The starting design is a 116-residue nanobody, modelled against a bacterial polymerase nucleotidyl transferase domain-containing protein.

Target sequence: MVERIKLTELLKEFRTGLETVYGSQLKGLYLFGSYARGEQDEESDVDMLVVVNDFESYYAEIHRTGQLMSDLSLKYSVTLCEVFIKEADWRHGDTPFLMNVRSEAIAA

Starting design: EVQLVESGGGLVQPGRSLTLSCAASGFTLEFKVAGWYRQAPGKQRELVAAILLTRIFYADSVKGRFTISRDNAKNSIYLQMNSLRPEDTALYYCAADDLDDGGYYWGQGTQVTVSS

Structure prediction before any mutation:
């Protein structure tokens, strides 16, 4: 379980790392899941939605951030999970999973 | 043709178990957000469970009772529902979200009714 103070530090470092990878293409960062709802327990993952301008392949974005994800997960002793979405889809899309995430997302 | 076909719903007594299956054809579930959603009468459709790569998401109301899994060889997802309650009564839908193109697919749904 990540305490509130450690969560704030984790999210700050994650945002900084993503800004290094994406620069101006980073369009948003949101916490969702149990941590966003205040329902986390010791086994809960930290679930993050990463909004980027565009991408061709979801798998390629996973690869681009793999080291950042691994380093932060190790440093904070948590499972940090990311889901990428294109800005247009986040703003205008209506996919089943995305509608669920919007209902609980908190800007990070 | 792209399809998601659910099966395994039915009428069961409280405390019993069911397994739902969803088979995809015309596209690959791997690398999609594949999941189960449900809609009870008079309620909005809600996420039950979803899987993306190795990450699994559950609604809090089913955590510890339901388990989602994916079999890539069969291009299918499953929902093991244990300790069923009357509140789990709903039409259960399989869905898949393609994060590369923003598209999505729904199945037709399978009814689960939990009653004495």
């Amino acid at each position: 379980m990540v305490e509130r103070i450690k969560l704030t530090e984790l999210l700050k470092e994650f945002r900084t790392g993503l800004e290094t990878v994406y620069g101006s293409q980073l369009k948003g960062l949101y916490l969702f899941g149990s941590y966003a709802r205040g329902e986390q327990d010791e086994e809960s993952d930290v679930d993050m939605l990463v909004v980027v301008n565009d991408f061709e392949s979801y798998y390629a974005e996973i690869h681009r951030t793999g080291q950042l994800m691994s380093d932060l997960s190790l440093k904070y002793s948590v499972t940090l999970c990311e889901v990428f979405i294109k800005e247009a889809d986040w703003r205008h899309g209506d996919t089943p999973f995305l509608m669920n995430v919007r209902s609980e997302a908190i800007a990070a | 043709e792209v399809q998601l076909v659910e099966s395994g719903g039915g009428l069961v007594q409280p405390g019993r178990s069911l397994t739902l299956s969803c088979a995809a054809s015309g596209f690959t579930l791997e690398f999609k957000v594949a999941g189960w959603y449900r809609q009870a009468p008079g309620k909005q459709r809600e996420l039950v469970a979803a899987i993306l790569l190795t990450r699994i998401f559950y609604a809090d109301s089913v955590k510890g009772r339901f388990t989602i899994s994916r079999d890539n060889a069969k291009n299918s997802i499953y929902l093991q529902m244990n300790s069923l309650r009357p509140e789990d009564t709903a039409l259960y839908y399989c869905a898949a979200d393609d994060l590369d193109d923003g598209g999505y697919y729904w199945g037709q749904g399978t009814q689960v009714t939990v009653s004495s």

Every structure and binding outcome here is computed, and none has been measured. Numbering runs sequentially along each chain, with no antibody scheme, and all edits are to the binder.

The nanobody gathers around the target's Pro96 and Phe97, using framework residues Tyr37 and Trp106, Val33 in CDR1, Ala50 and Phe57 in CDR2, and Ala95, Asp97 and Tyr104 in CDR3. Its Leu52, Leu53 and Leu99 lie against target Tyr58. Salt bridges join binder Arg55 to target Asp45 and Asp47, and binder Asp60 to target Arg37. This design is the first template, meaning the best design so far, on which edits are made and judged.

## Design 1: CDR2 and CDR3

Would you keep or drop a design with lysine in place of Arg55 and glutamate in place of Asp100?

Keep it; predicted binding improves greatly, and it becomes the template. Lys55 preserves both of arginine's salt bridges. Glu100 retains the hydrogen bonds to target Lys86 and the Tyr58 backbone, and adds packing against target Ser57 and Tyr58. Its extra methylene may supply useful reach, though neither edit is tested alone.

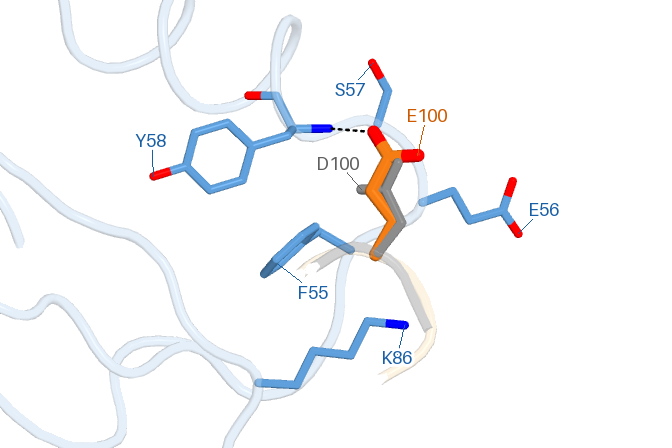
Glutamate (orange) in place of Asp100 (gray), with target Ser57, Tyr58 and Lys86 in blue. Here and below, any dashes link polar atoms that lie close in one sampled model; only those that persist from model to model count as bonds in the text.

## Design 2: CDR1 and CDR3

Is methionine in place of Val33, with tyrosine in place of Glu100, beneficial, detrimental or neutral?

Strongly detrimental, by prediction. In the template, Val33 touches target Phe97, and Glu100 engages target Ser57, Tyr58 and Lys86. The edited binder cannot be placed reliably, so crowding by the larger side chains is only a guess.

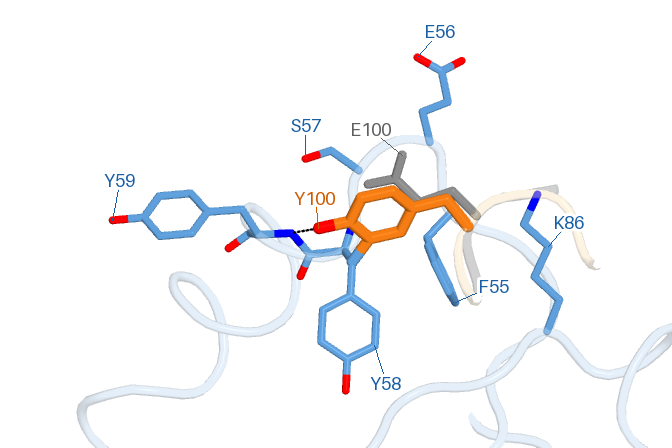
Tyrosine in place of Glu100, near target Ser57, Tyr58 and Lys86.

## Design 3: CDR2

How does arginine in place of the binder's Tyr58 affect the bound state?

The modelled bound state is stabilised, and Arg58 joins the template. Both side chains merely graze target Arg37, so the contacts do not explain the gain.

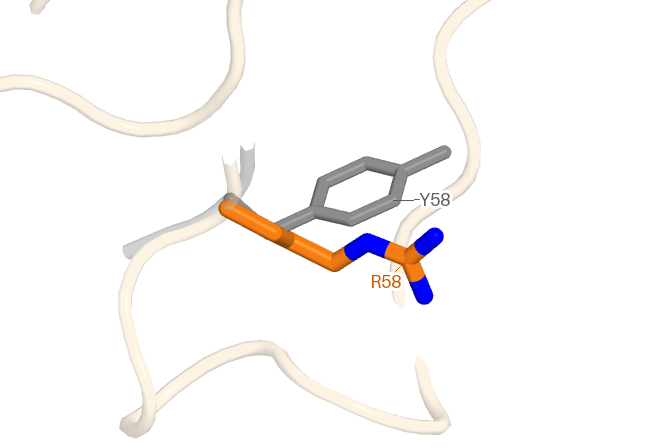
Arginine in place of binder Tyr58, with no target residue near enough to draw.

## Design 4: CDR2

Would you keep valine in place of Ala50 together with tyrosine in place of Phe57?

Drop them; predicted binding suffers. Val50 still meets target Phe97. Tyr57 holds on to target Phe32, Asp47 and Phe97 but loses Val83, while binder Tyr104 gains a hydrogen bond to target Asp94. A hydroxyl may suit this largely nonpolar patch poorly, or valine may crowd it.

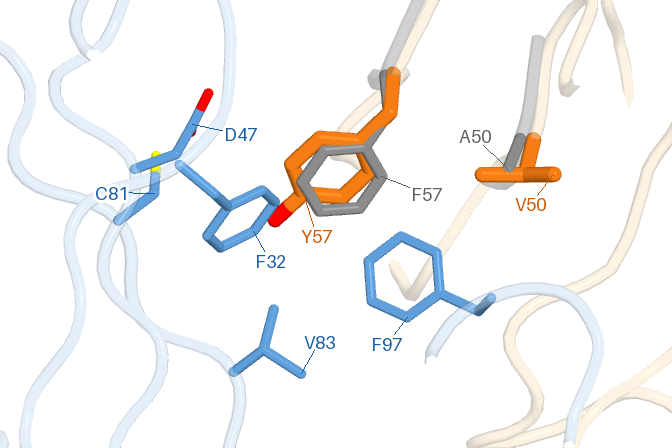
Valine in place of Ala50 and tyrosine in place of Phe57, near target Phe32, Val83 and Phe97.

## Design 5: CDR1 and CDR3

Which label fits tyrosine in place of Phe31 plus asparagine in place of Asp97: beneficial, detrimental or neutral?

Detrimental, by a large predicted margin. Tyr31 and binder Leu53 gain packing against target Tyr59. Asn97 keeps the hydrogen bond to the target's Phe97 backbone, but loses its packing on that residue and its hydrogen bond to Thr95. A carboxylate, with two accepting oxygens, plausibly serves this site better than an amide.

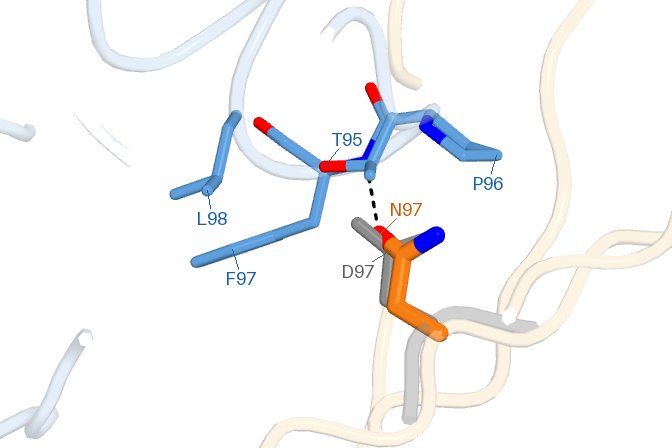
Asparagine in place of Asp97, beside target Thr95, Pro96 and Phe97.

## Design 6: CDR2 and CDR3

What happens to the bound state with lysine in place of Leu52 and histidine in place of Tyr104?

It is predicted to be greatly destabilised. Lys52 keeps target Tyr58 but loses Val83, and His104 keeps target Thr95 but loses Pro96. Binder Ala50 also leaves target Phe97, and Glu100 gives up its hydrogen bond to the target's Tyr58 backbone. Putting a charge between nonpolar side chains is one likely cost.

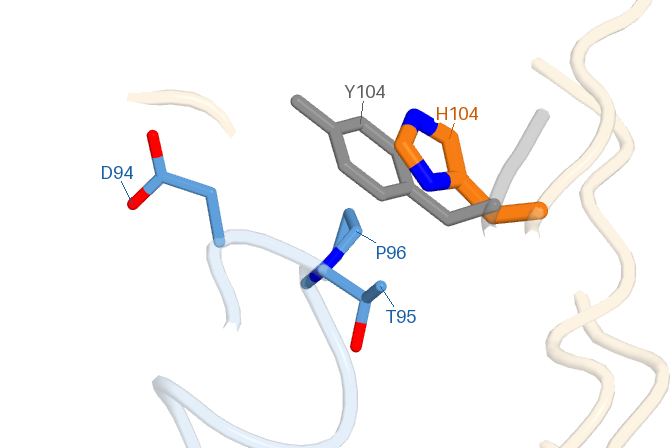
Histidine in place of Tyr104, beside target Asp94, Thr95 and Pro96.

## Design 7: CDR1 and CDR3

Should valine in place of Phe31 and aspartate in place of Leu99 stay or go?

They go; expected binding falls sharply. No dependable pose emerges. In the template, Phe31 only brushes target Tyr59, whereas Leu99 rests on target Tyr58, a ring that a short, charged side chain would probably cover badly.

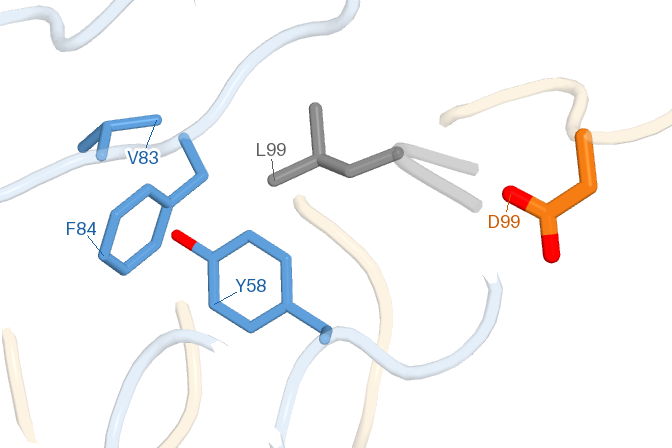
Aspartate in place of Leu99, overlaid on the template's pose near target Tyr58, Val83 and Phe84.

## Design 8: CDR3

Are glycine in place of Asp97 and isoleucine in place of Leu99 together beneficial, detrimental or neutral?

Highly detrimental in the prediction, which leaves the binder's position uncertain. Glycine has no side chain to reproduce aspartate's hydrogen bonds to target Thr95 and the Phe97 backbone, and it may loosen the loop. Isoleucine's different branching could also disturb the fit to target Tyr58.

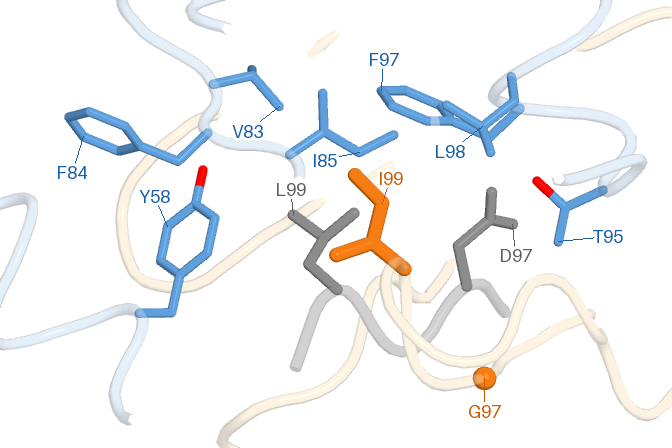
Glycine in place of Asp97 and isoleucine in place of Leu99, near target Tyr58, Thr95 and Phe97.

## Design 9: CDR2 and CDR3

How does the bound state respond to serine in place of both Leu53 and Asp97?

It is computed to be much less stable, with no trustworthy pose. The template's Leu53 only skims target Tyr58 and Ile62, while Asp97 is closely engaged with target Thr95 through Phe97. Losing aspartate is the likelier cause, although each design lacking it carries a second edit.

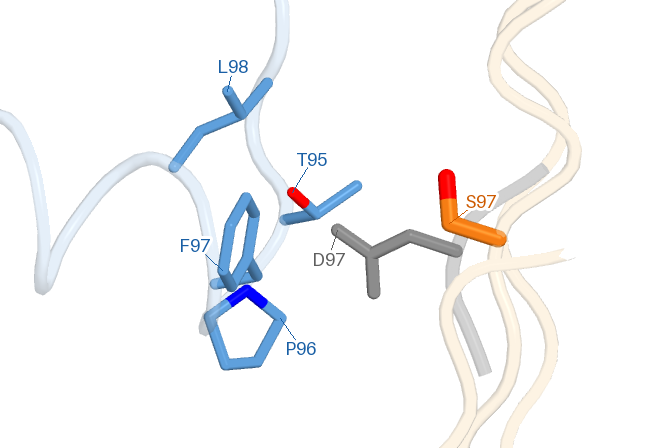
Serine in place of Asp97, beside target Thr95, Phe97 and Leu98.

## Design 10: CDR2 and CDR3

Would you keep or drop tyrosine in place of Phe57 with aspartate in place of Glu100?

Drop the pair; modelled binding weakens. Tyr57 retains target Phe32 and Phe97 but loses Asp47 and Val83, and binder Leu52 loses Val83 too. Asp100 keeps its hydrogen bonds without glutamate's packing on target Ser57 and Tyr58. A new hydrogen bond from binder Tyr104 to target Asp94 apparently cannot compensate.

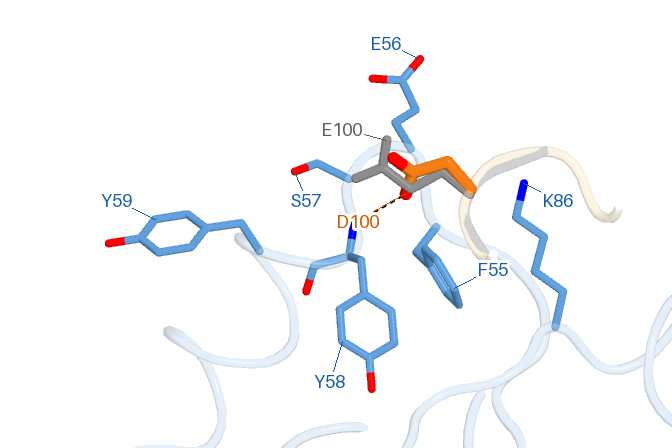
Aspartate in place of Glu100, near target Ser57, Tyr58 and Lys86.

## Design 11: CDR2

Would you call valine in place of Leu52 with histidine in place of Phe57 beneficial, detrimental or neutral?

Detrimental, with a large predicted loss. Val52 keeps target Val83 and trades Tyr58 for Phe97. His57 forms a hydrogen bond to target Asp47 but abandons Phe32, Val83 and Phe97. That polar link seems a poor exchange for broad hydrophobic cover.

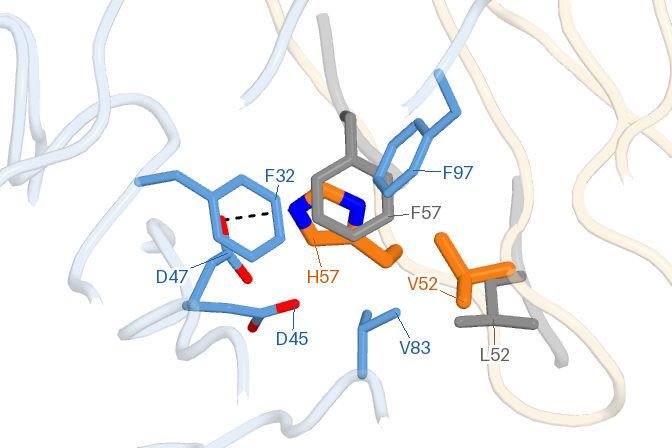
Valine in place of Leu52 and histidine in place of Phe57, with the template overlaid on the new pose near target Asp47, Val83 and Phe97.

## Design 12: CDR2

How would you characterise the impact of tryptophan in place of Ala50 on the bound state?

The modelled complex is strongly destabilised. Trp50 reaches target Phe32 as well as Phe97, but binder Tyr37 loses its hydrogen bond to the Phe97 backbone, and binder Phe57 loses contact with that residue. This single edit suggests that the bulky indole displaces its neighbours.

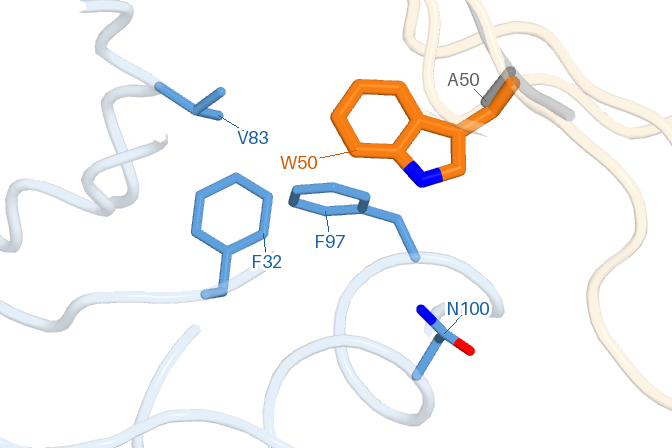
Tryptophan in place of Ala50, among target Phe32, Val83, Phe97 and Asn100.

## Design 13: CDR1

Are leucine in place of Phe31 and methionine in place of Val33 worth keeping?

Either way; predicted binding hardly shifts, and the template stands. Leu31 settles against target Tyr59, and Met33 adds target Val83 to Phe97. These and other added contacts bring no evident benefit. Methionine's acceptability here points to Tyr100 as the likelier problem in design 2.

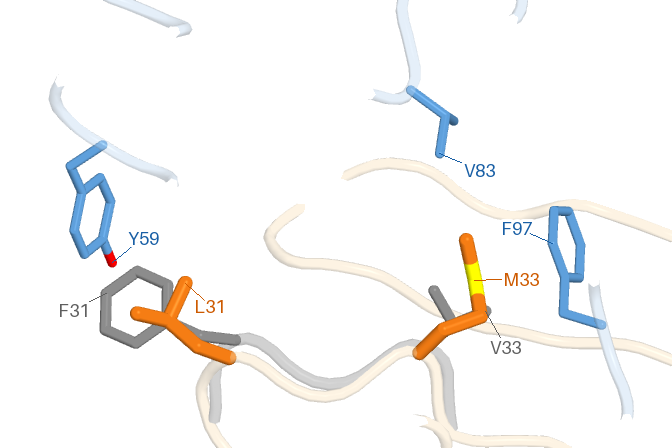
Leucine in place of Phe31 and methionine in place of Val33, near target Tyr59, Val83 and Phe97.

## Design 14: CDR1 and CDR3

Is glycine in place of Phe31, with serine in place of Tyr104, beneficial, detrimental or neutral?

Beneficial, by prediction, and both edits enter the template. Gly31 makes no lasting target contact, and Ser104 still touches target Thr95 and Pro96. Binder Leu53 now lies against target Tyr58 and Tyr59, and Asp97 adds a hydrogen bond to the target's Leu98 backbone, though Lys55 loses its salt bridge to target Asp45. The smaller residues may let the loops seat more closely.

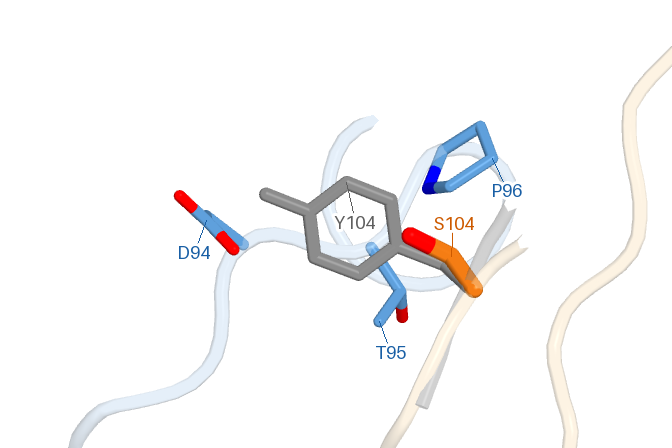
Serine in place of Tyr104, beside target Asp94, Thr95 and Pro96.

## Design 15: CDR3

What do aspartate in place of Glu100 and tyrosine in place of Gly102 do to the bound state?

They destabilise it severely in the model. Tyr102 adds packing and hydrogen bonds around target Asp94, where glycine offers little, and binder Lys55 regains its salt bridges. However, Asp100 loses packing on target Ser57 and Tyr58, binder Ala50 leaves target Phe97, and Asp97 loses its bond to target Leu98. The peripheral gains seem to come at the centre's expense.

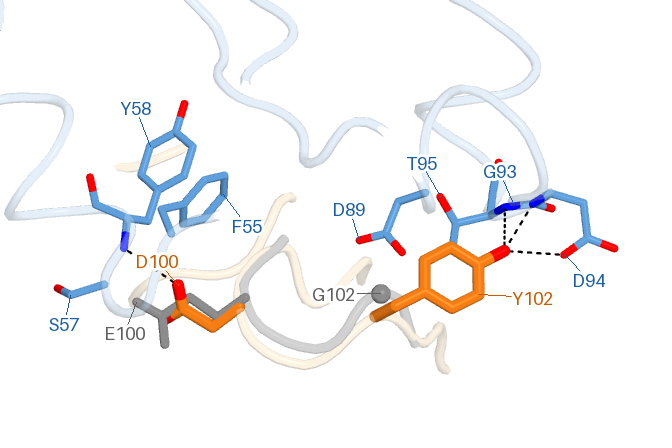
Aspartate in place of Glu100 and tyrosine in place of Gly102, near target Tyr58, Asp89 and Asp94.

## Design 16: CDR2 and CDR3

Would you keep or drop tyrosine in place of both Arg58 and Ser104?

Drop it; predicted binding suffers badly. Binder position 58 still only grazes target Arg37. Tyr104 adds contact with target Asp94, but Phe57 loses target Val83, and Asp97 loses its bond to target Leu98. Design 3 already favours arginine at 58, so Tyr104 cannot be assigned all the blame.

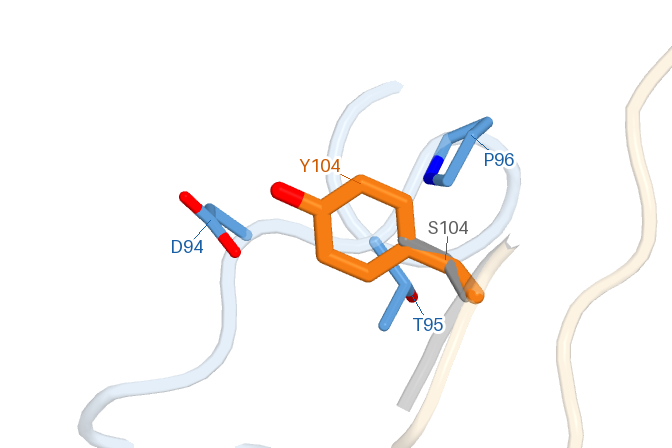
Tyrosine in place of Ser104, beside target Asp94, Thr95 and Pro96.

## Design 17: CDR2

Which describes histidine in place of Phe57 alone: beneficial, detrimental or neutral?

Detrimental, and the computed loss is large. His57 keeps target Phe32 and Phe97 but loses Asp47, Cys81 and Val83, while binder Ala50 slips off Phe97. Restored salt bridges from binder Lys55 do not rescue it. The smaller, more polar ring probably fills this patch poorly.

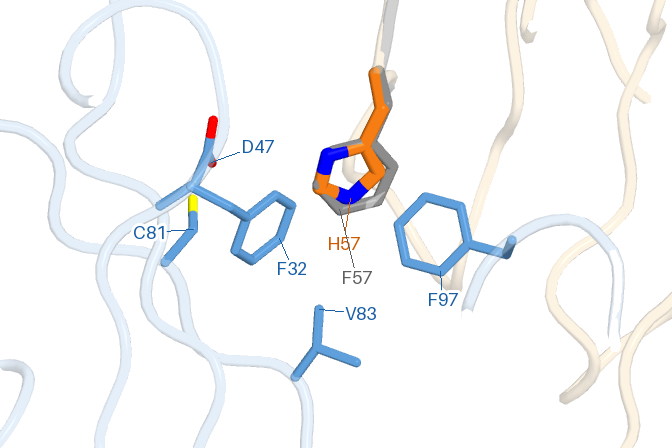
Histidine in place of Phe57, among target Phe32, Cys81, Val83 and Phe97.

## Design 18: CDR2 and CDR3

How does the bound state fare with isoleucine in place of Leu52 and serine in place of Gly103?

It is expected to be far less stable. Ile52 keeps target Tyr58 but loses Val83. Ser103, like glycine, scarcely meets target Thr95, and binder Asp97 loses its bond to target Leu98. Leucine's shape, glycine's backbone freedom or both may matter.

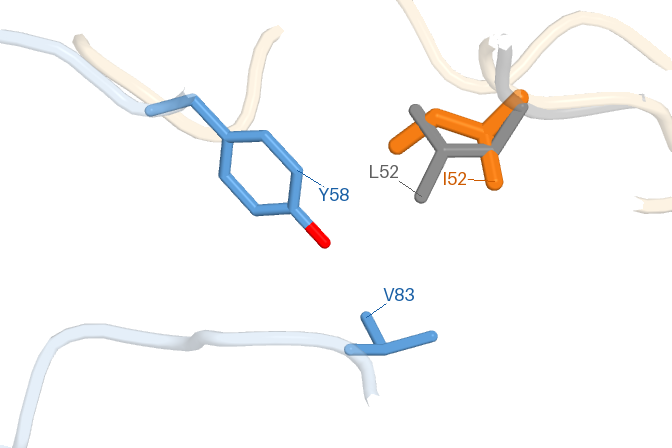
Isoleucine in place of Leu52, near target Tyr58 and Val83.

## Design 19: CDR2

Should isoleucine in place of Leu53 and glycine in place of Phe57 be kept or dropped?

Dropped; predicted binding is much poorer, and no pose is convincing. Glycine removes the ring that spans target Phe32, Val83 and Phe97, probably the greater loss. Isoleucine may also upset leucine's fit to target Tyr58 and Tyr59.

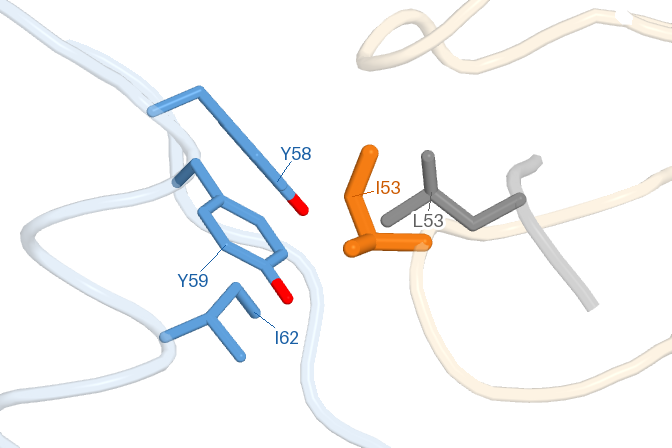
Isoleucine in place of Leu53, near target Tyr58, Tyr59 and Ile62.

## What the predictions favour

Design 14 is the best overall, with a confidently modelled interface and far better predicted binding than the start. It carries Gly31, Lys55, Arg58, Glu100 and Ser104.

Final design: EVQLVESGGGLVQPGRSLTLSCAASGFTLEGKVAGWYRQAPGKQRELVAAILLTKIFRADSVKGRFTISRDNAKNSIYLQMNSLRPEDTALYYCAADDLEDGGSYWGQGTQVTVSS

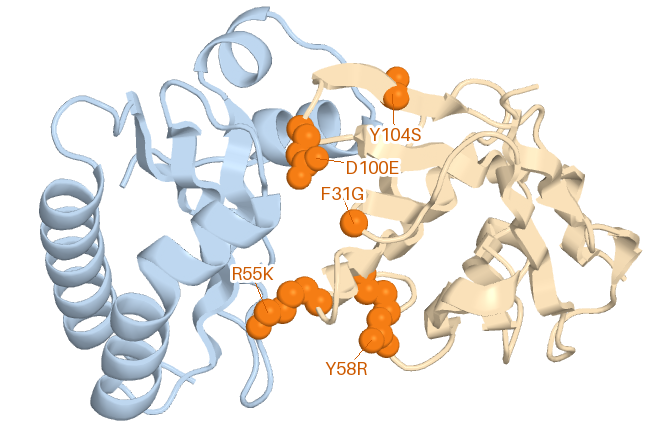
The final complex, with the target pale blue, the binder pale orange and side chains that differ from the start as orange spheres.

The predictions favour a close fit around the target's Thr95 to Leu98, with binder Asp97 accepting hydrogen bonds, a small Ala50 beside target Phe97, and framework Tyr37 and Trp106 against target Pro96. They favour phenylalanine at binder position 57 to cover target Phe32, Val83 and Phe97. Around target Tyr58, they favour binder leucines at 52, 53 and 99 and glutamate at 100, although that evidence comes from paired edits. At the binder's rim, arginine is preferred to tyrosine at 58, and small residues at 31 and 104 help as a pair.

The changes to avoid, by these predictions, are bulk at binder position 50, polar side chains at the hydrophobic contacts, and any of the tested replacements for Asp97. Extra salt bridges or hydrogen bonds at the edge are not expected to repay a loss of packing at the centre.